Designing a minibinder for a bacterial polyketide cyclase

How does a small helical protein grip a surface that is part oil and part charge? The site on this bacterial polyketide cyclase combines a helical stretch rich in leucine, isoleucine and phenylalanine with loops that offer aromatic rings, backbone polar groups and a lysine. A binder must shield the greasy parts from water without leaving polar groups stranded.

The target sequence, possibly one domain of the protein: MLNDYHFITHWRVRGKVDEIIDILADAEDLPRWWPSVYIEVKKRGDIVELYTKGWLPYTLRWSFRVIETKPDGFIIEAFGDFVGRGEWTLTQSGDDVDITYDWRIRAEKPLLKLFSPILKPIFAANHRWAMARGEESLKIELARRHGEPHSEPPKATFR

The starting binder, 63 residues long: GLYERLARLAERFEREDNPLAFIRAAFALLDEDERGGSSPADRRRAYRLFRETLRRAARRRRQ

Folding the sequences together gives this model.
């Protein structure tokens, strides 16, 4: 389908698998450490409701639940403006952790659904921007947790 | 309505030929409209205009 997307993102950060899973799984803390993308997050039972944005000036309202938890990752199922699944996989390599996010979704937001046939590369670039901000933000959060010098995380790009 | 607002953006784009500025402005307008702004007919007209404007711009750049 023209509005189907499959992104695989790789991050590499200094840290430990268990602490990074704790950061990623604490969904309600996302607006604090990853504010460039996560604007509002509300947990209602096992469902996490999200108001997110990227580089492009549109917003996304979607939700997810965790459908599988493993010692080295977890899988979410998404609903709303995105429908599909995301899988976080973490592998310890010495002092570093290799992180893979496998994001397979159908874009159901009308703007994305209608214009995917024409503008798919631009929407893909928007996702890559969001994930790049995530890696940057995670490094800052890990530095903060480790008592190391750190900056403020990057903010959203439009207002 | 929505079609007229988008048409003004498209006219500005034809003068200024800044595709990124146009795409960003159009996205903001169309995103705002999803919250119940326009009739279905007006929305369809606006989407068609946006699509046609993008297709024309793409053809111009290949020439």

The binder's second helix lies along the target's Trp55 to Thr59 loop and reaches Lys109 and Leu111, while its third helix meets the target's Leu114, Phe115, Ile118 and Leu119. All structures and binding effects here come from prediction, and none from experiment. Each trial edits the binder, starting from the best design so far, called the parent.

1. Q: How does changing phenylalanine 50 to tryptophan affect affinity for the target? A: It is predicted to lower it sharply. From the third helix, both rings rest against the target's Phe115 and Leu119, so the contacts alone do not explain the loss. The larger indole may fit poorly in a space that suits a phenyl ring.

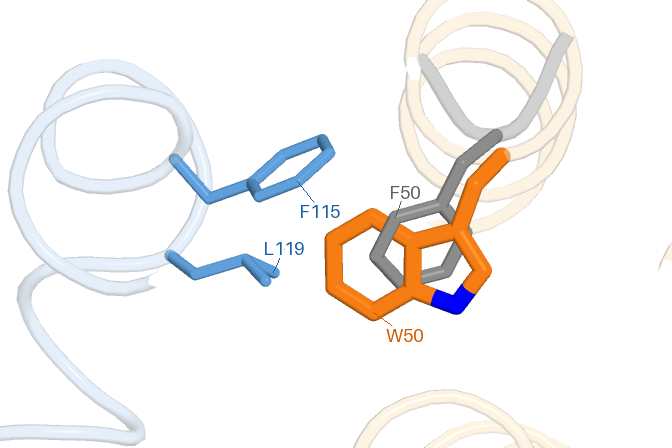
Phenylalanine 50 to tryptophan beside the target's Phe115 and Leu119, with the old side chain gray, the new one orange and target residues blue. Throughout, dashed lines are the polar contacts of just the one model drawn; the discussion ignores those that don't recur across predictions.

2. Q: Hypothetically, would changing glutamate 4 to arginine make this binder worse or better? A: Neither, by prediction. Position 4 sits in the first helix, and neither side chain keeps steady contact with the target. Reversing a charge away from the interface seems to matter little, and the parent stays.

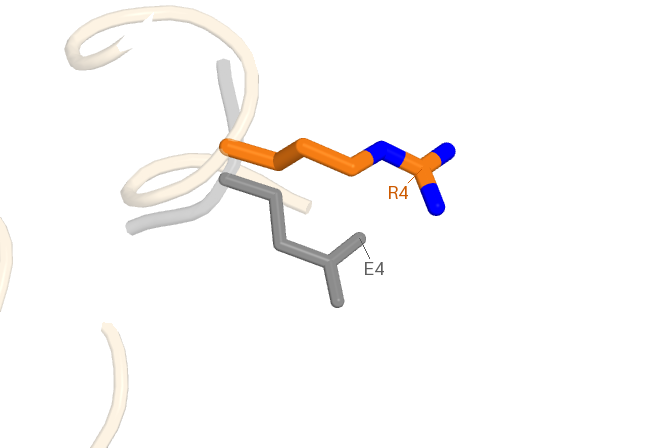
Glutamate 4 to arginine, with no target residue near enough to draw.

3. Q: Should the edit of arginine 51 to tyrosine be avoided? A: Not necessarily; predicted binding is about the same. In the third helix, both residues lean on the target's Ile118. An aromatic ring can presumably supply the nonpolar surface that arginine's long stem provides, and the charge looks dispensable. The parent keeps its arginine.

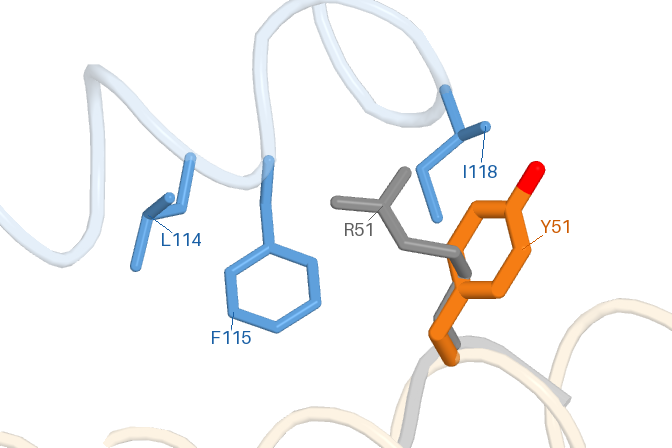
Arginine 51 to tyrosine near the target's Leu114, Phe115 and Ile118.

4. Q: What happens to affinity when arginine 24 goes to valine, alanine 26 to glycine and phenylalanine 27 to isoleucine? A: It probably rises, according to the model, and this design becomes the parent. All three sit in the second helix. Arg24 donates a hydrogen bond to the backbone of the target's Trp55 and touches Pro57; Val24 gives up that bond and lies against both residues. Position 26 has no steady target contact either way. Ile27 keeps the phenylalanine's hold on the target's Leu56, Pro57, Tyr58 and Leu111 but loses Leu119 and Phe123. Meanwhile, the binder's Ile23 now reaches target Leu119, and its Leu30 reaches target Phe115. Smaller side chains may let the helix settle closer, though no single edit can take the credit.

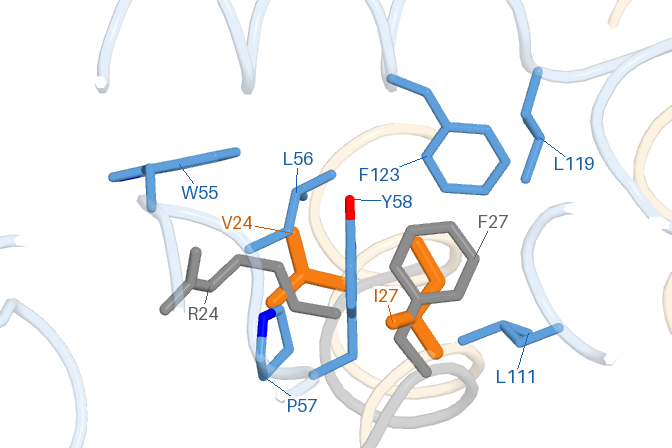
Phenylalanine 27 to isoleucine and arginine 24 to valine among the target's Trp55, Leu56, Pro57, Tyr58, Leu111, Leu119 and Phe123.

5. Q: Would the binder be worse or better with leucine 20 changed to glutamate, phenylalanine 50 to asparagine and arginine 51 to valine? A: Far worse, in the prediction, which can no longer place it reliably. In the parent, Leu20 of the second helix only grazes the target's Trp55, while Phe50 covers Phe115 and Arg51 meets Ile118. Polar groups facing these oily partners are a plausible cause, but the three edits cannot be separated.

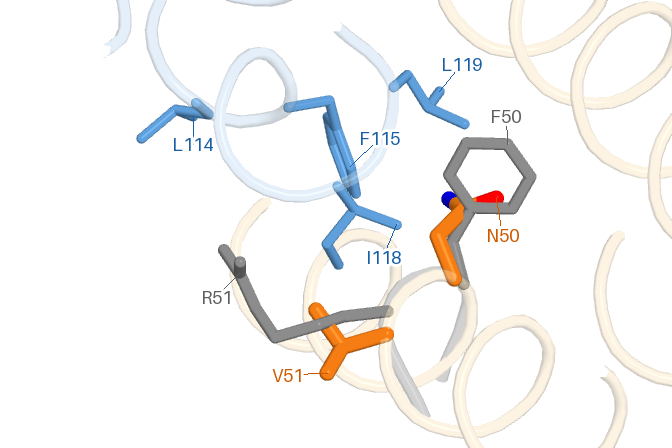
Arginine 51 to valine and phenylalanine 50 to asparagine, laid onto the parent's pose near the target's Leu114, Phe115, Ile118 and Leu119.

6. Q: Should one avoid combining isoleucine 27 to methionine, aspartate 31 to serine and arginine 51 to leucine? A: Yes, predicted binding drops steeply, and the model is unsure where the binder sits. The parent's Ile27 nestles between the target's loop and Leu111, and its Arg51 touches Ile118. Its Asp31, in the second helix, lies against target Tyr58 and forms a salt bridge with Lys109. Serine cannot supply that charge, which makes it one suspect among three.

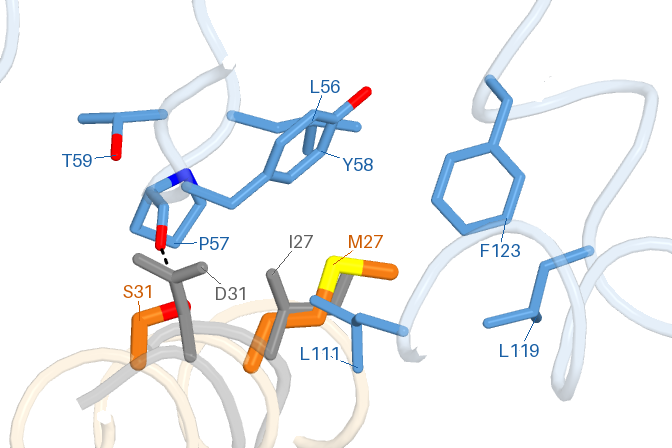
Isoleucine 27 to methionine and aspartate 31 to serine near the target's Leu56 to Thr59 loop, Leu111, Leu119 and Phe123.

7. Q: How does aspartate 31 to threonine change affinity? A: It probably lowers it greatly, as no dependable complex is predicted. Here position 31 changes alone. Threonine is similar in size and can still form hydrogen bonds, but it is neutral and branches next to the backbone. Losing the salt bridge to the target's Lys109 is the likeliest explanation, perhaps with a poorer fit against Tyr58.

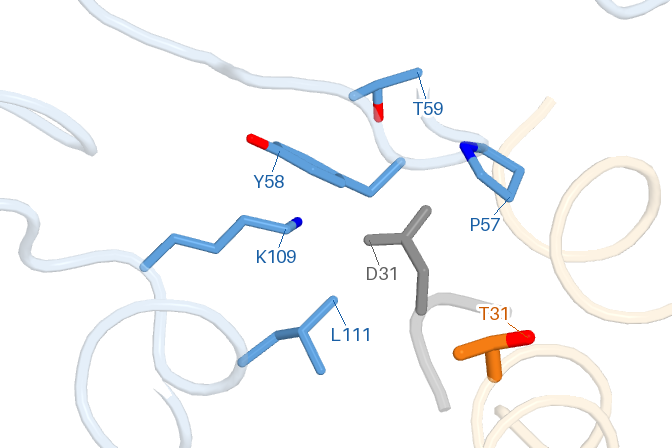
Aspartate 31 to threonine, overlaid on the parent's pose beside the target's Pro57, Tyr58, Thr59, Lys109 and Leu111.

8. Q: Suppose isoleucine 27 goes to phenylalanine, aspartate 31 to serine and glutamate 34 to tryptophan: is the binder worse or better? A: Much worse, by prediction, with its placement left uncertain. The parent's Glu34, further along the second helix, pairs with the target's Lys109, touches Pro110 and accepts a hydrogen bond from the Leu111 backbone. This variant strips away both acids that face the lysine. Phenylalanine at 27 is compatible with the starting interface, so the missing charges seem the likelier cause.

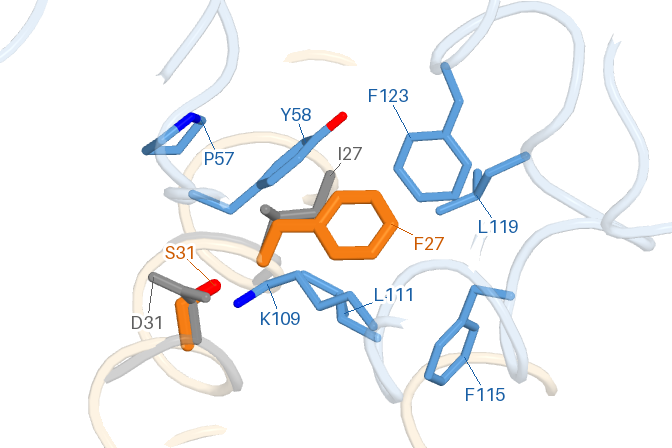
Isoleucine 27 to phenylalanine and aspartate 31 to serine, set on the parent's pose near the target's Tyr58, Lys109, Leu111 and Phe115.

9. Q: Is isoleucine 27 to aspartate an edit to avoid? A: Yes, computed binding falls heavily and no convincing arrangement emerges. Ile27 is surrounded by the target's Leu56, Pro57, Tyr58 and Leu111. A carboxylate there would have to shed its water with no positive partner among those residues, which probably accounts for the loss.

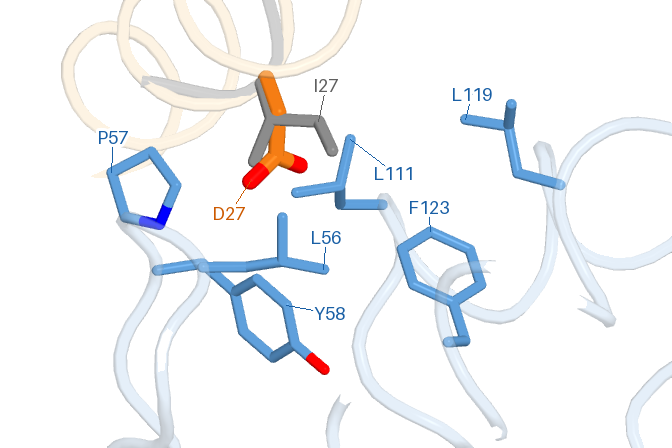
Isoleucine 27 to aspartate, laid onto the parent's pose among the target's Leu56, Pro57, Tyr58, Leu111, Leu119 and Phe123.

10. Q: What does tyrosine 47 to methionine do to affinity? A: It is expected to lower it. From the third helix, methionine still touches the target's Leu114 and Phe115, as tyrosine does. The unchanged partners do not explain the drop, though a flat, rigid ring may cover them better than a flexible chain.

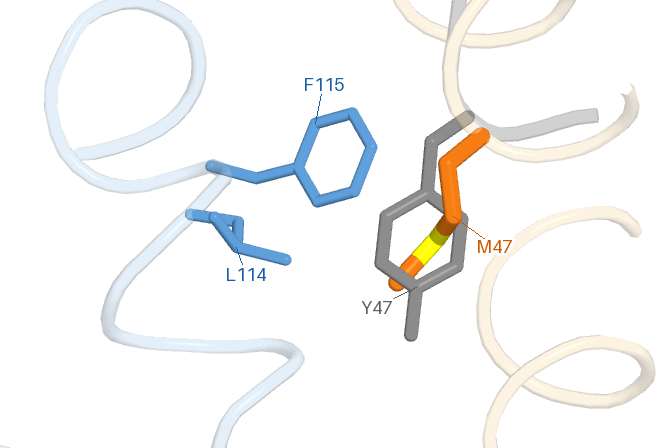
Tyrosine 47 to methionine against the target's Leu114 and Phe115.

11. Q: Would phenylalanine 50 to aspartate make the binder worse or better? A: Far worse, says the model, which finds no trustworthy position for it. The edit replaces the ring lying against the target's Phe115 with a short, charged group. Taken with the tryptophan result, this suggests that position 50 needs both nonpolar character and a particular size.

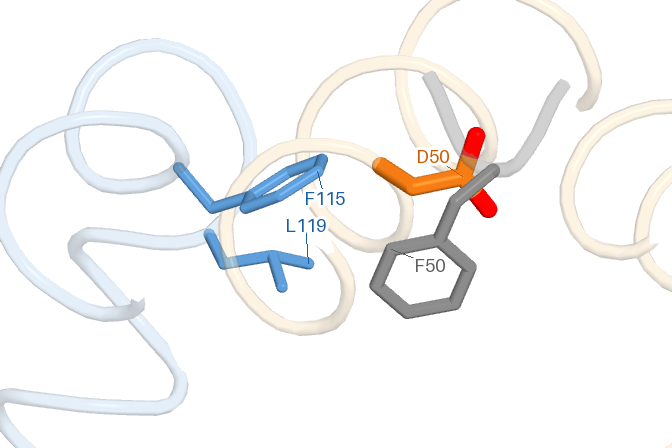
Phenylalanine 50 to aspartate, overlaid on the parent's pose by the target's Phe115 and Leu119.

12. Q: Should aspartate 31 to valine be avoided? A: Yes, predicted binding drops a long way, again without a reliable complex. Valine could in principle rest against the target's Tyr58, but it offers Lys109 nothing. It shares threonine's branched shape and lack of charge, and either feature could contribute to their common outcome.

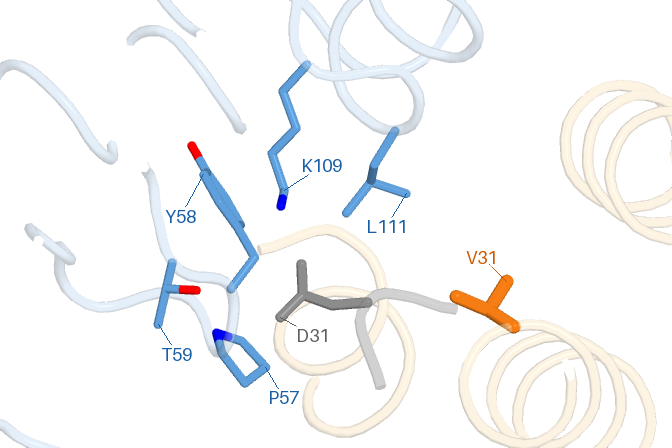
Aspartate 31 to valine, set on the parent's pose near the target's Pro57, Tyr58, Thr59, Lys109 and Leu111.

13. Q: How does glutamate 34 to aspartate change affinity? A: The model leaves it about unchanged, and the parent stays. The shorter acid keeps the salt bridge with the target's Lys109 but loses the Pro110 contact and the hydrogen bond to the Leu111 backbone. Elsewhere, the binder's Arg51 picks up target Phe115. The charge at 34 appears to matter more than its reach, although the new contact may offset a small loss.

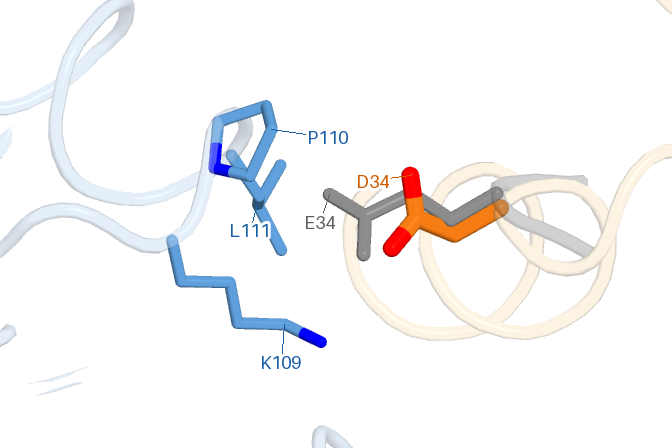
Glutamate 34 to aspartate beside the target's Lys109, Pro110 and Leu111.

14. Q: Hypothetically, is the binder worse or better with glutamate 34 changed to arginine, arginine 51 to isoleucine and arginine 55 to isoleucine? A: It is predicted to be far worse. Arg34 gives up the glutamate's contacts and puts a positive charge close to the target's Lys109. In the third helix, Ile51 keeps target Ile118 and adds Phe115, while the binder's position 55 only brushes Ile118 before and after. Repulsion at the lysine is the natural suspect, though this trial does not isolate it.

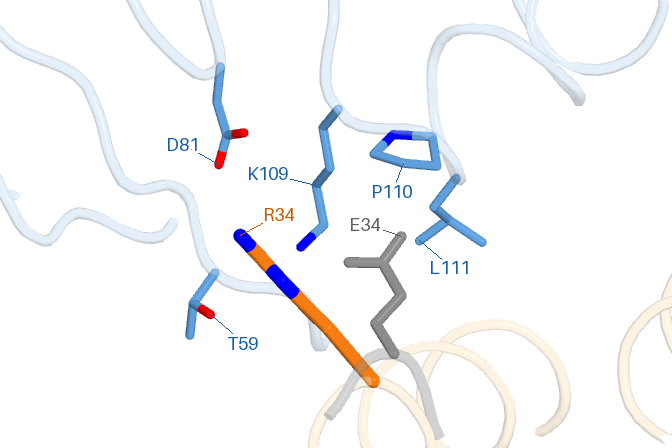
Glutamate 34 to arginine near the target's Thr59, Asp81, Lys109, Pro110 and Leu111.

15. Q: Should one steer clear of leucine 30 to tyrosine? A: Yes, modelled binding falls sharply and the binder's position becomes doubtful. Leu30, in the second helix, fits against the target's Leu111 and Phe115. A long ring tipped with a hydroxyl is probably too bulky or too polar for that space.

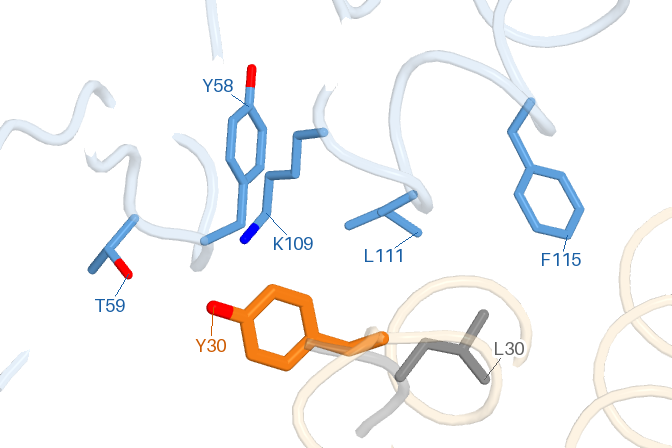
Leucine 30 to tyrosine, laid onto the parent's pose near the target's Tyr58, Thr59, Lys109, Leu111 and Phe115.

16. Q: How does affinity respond to isoleucine 27 to leucine, aspartate 31 to tyrosine and tyrosine 47 to phenylalanine? A: It probably falls a great deal, and the model puts the binder in a different pose. None of the new residues holds a steady target contact, whereas the originals engage the target's loop, Lys109, Leu111, Leu114 and Phe115. The edits at 27 and 47 are chemically mild, so suspicion falls on Tyr31, without proof.

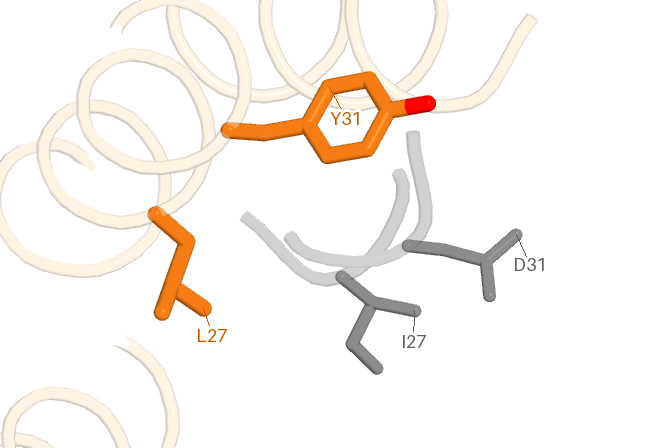
Isoleucine 27 to leucine and aspartate 31 to tyrosine, with the old binder laid onto the new pose and no target residue near enough to draw.

17. Q: Would leucine 30 to isoleucine make the binder worse or better? A: Better, by prediction, and this design becomes the parent. Ile30 touches the same target residues, Leu111 and Phe115, and the binder's Ile27 now also reaches target Phe123. Moving the branch point keeps the size and oiliness that tyrosine alters, and it may let the neighbouring surfaces fit more snugly.

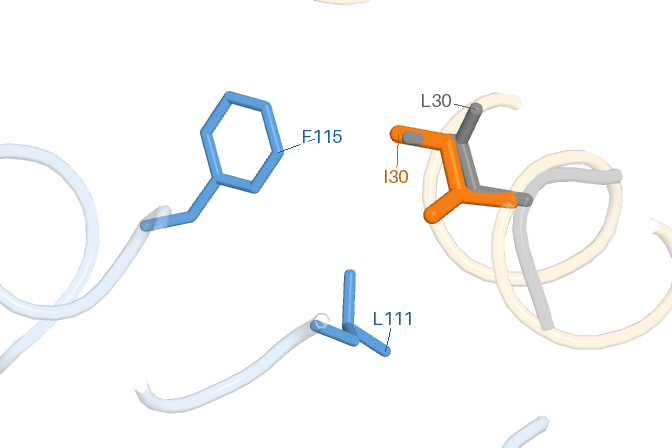
Leucine 30 to isoleucine against the target's Leu111 and Phe115.

18. Q: Should one avoid aspartate 17 to glycine together with leucine 20 to tryptophan and aspartate 31 to asparagine? A: Yes, predicted binding drops severely, leaving no credible complex. Neither Asp17, in a loop, nor Leu20 has steady target contact in this parent. Asparagine nearly matches the shape of Asp31 but cannot form its salt bridge with the target's Lys109. That points to charge, although the other two edits could also disturb the binder.

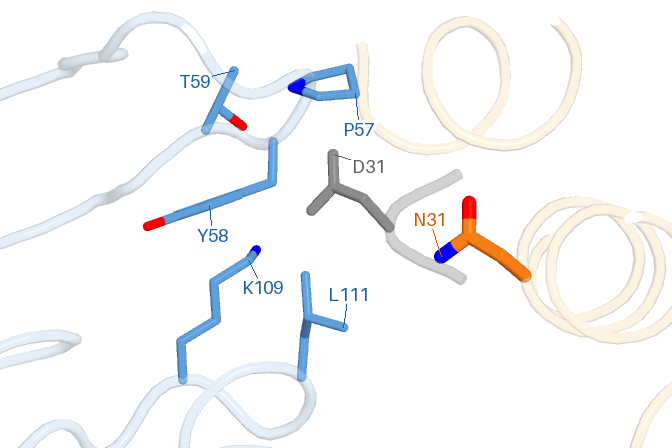
Aspartate 31 to asparagine, overlaid on the parent's pose beside the target's Pro57, Tyr58, Thr59, Lys109 and Leu111.

The best design overall comes from trial 17. It carries arginine 24 to valine, alanine 26 to glycine, phenylalanine 27 to isoleucine and leucine 30 to isoleucine. It is predicted to bind far better than the start, with a confidently modelled interface.

Its sequence: GLYERLARLAERFEREDNPLAFIVAGIALIDEDERGGSSPADRRRAYRLFRETLRRAARRRRQ

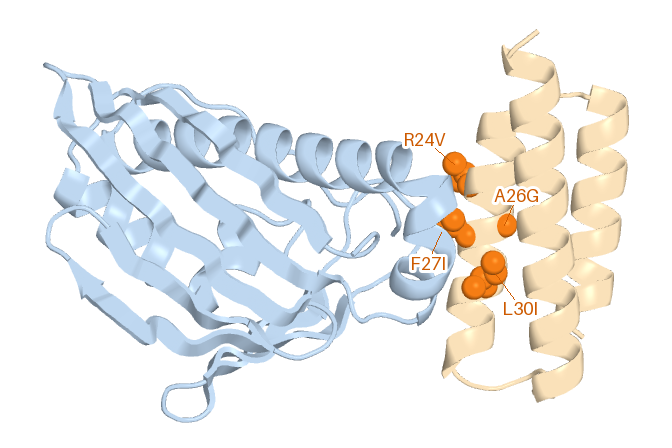
The whole final complex, with the target pale blue, the binder pale orange and the side chains that differ from the start as orange spheres.

So what does this target want? On the binder's second helix, the predictions favor compact nonpolar side chains: Val24 against the target's Trp55 and Pro57, Ile27 between the loop and Leu111, and Ile30 against Leu111 and Phe115. The binder's Ile23 and Ala28 extend that surface. Of the favored edits, only the one at 30 is tested alone.

Beside this oily patch, the predictions favor two acids facing the target's Lys109. Every variant lacking Asp31 fares far worse, while position 34 accepts glutamate or aspartate. On the third helix, they favor Tyr47 and Phe50 around the target's Phe115, with arginine or tyrosine at 51 against Ile118. The binder's Leu54, never varied, covers target Ile118 and Leu119.

The predictions argue against charge at binder positions 27 and 50, oversized rings at 30 and 50, methionine at 47, neutral replacements at 31 and, less certainly, a positive charge at 34.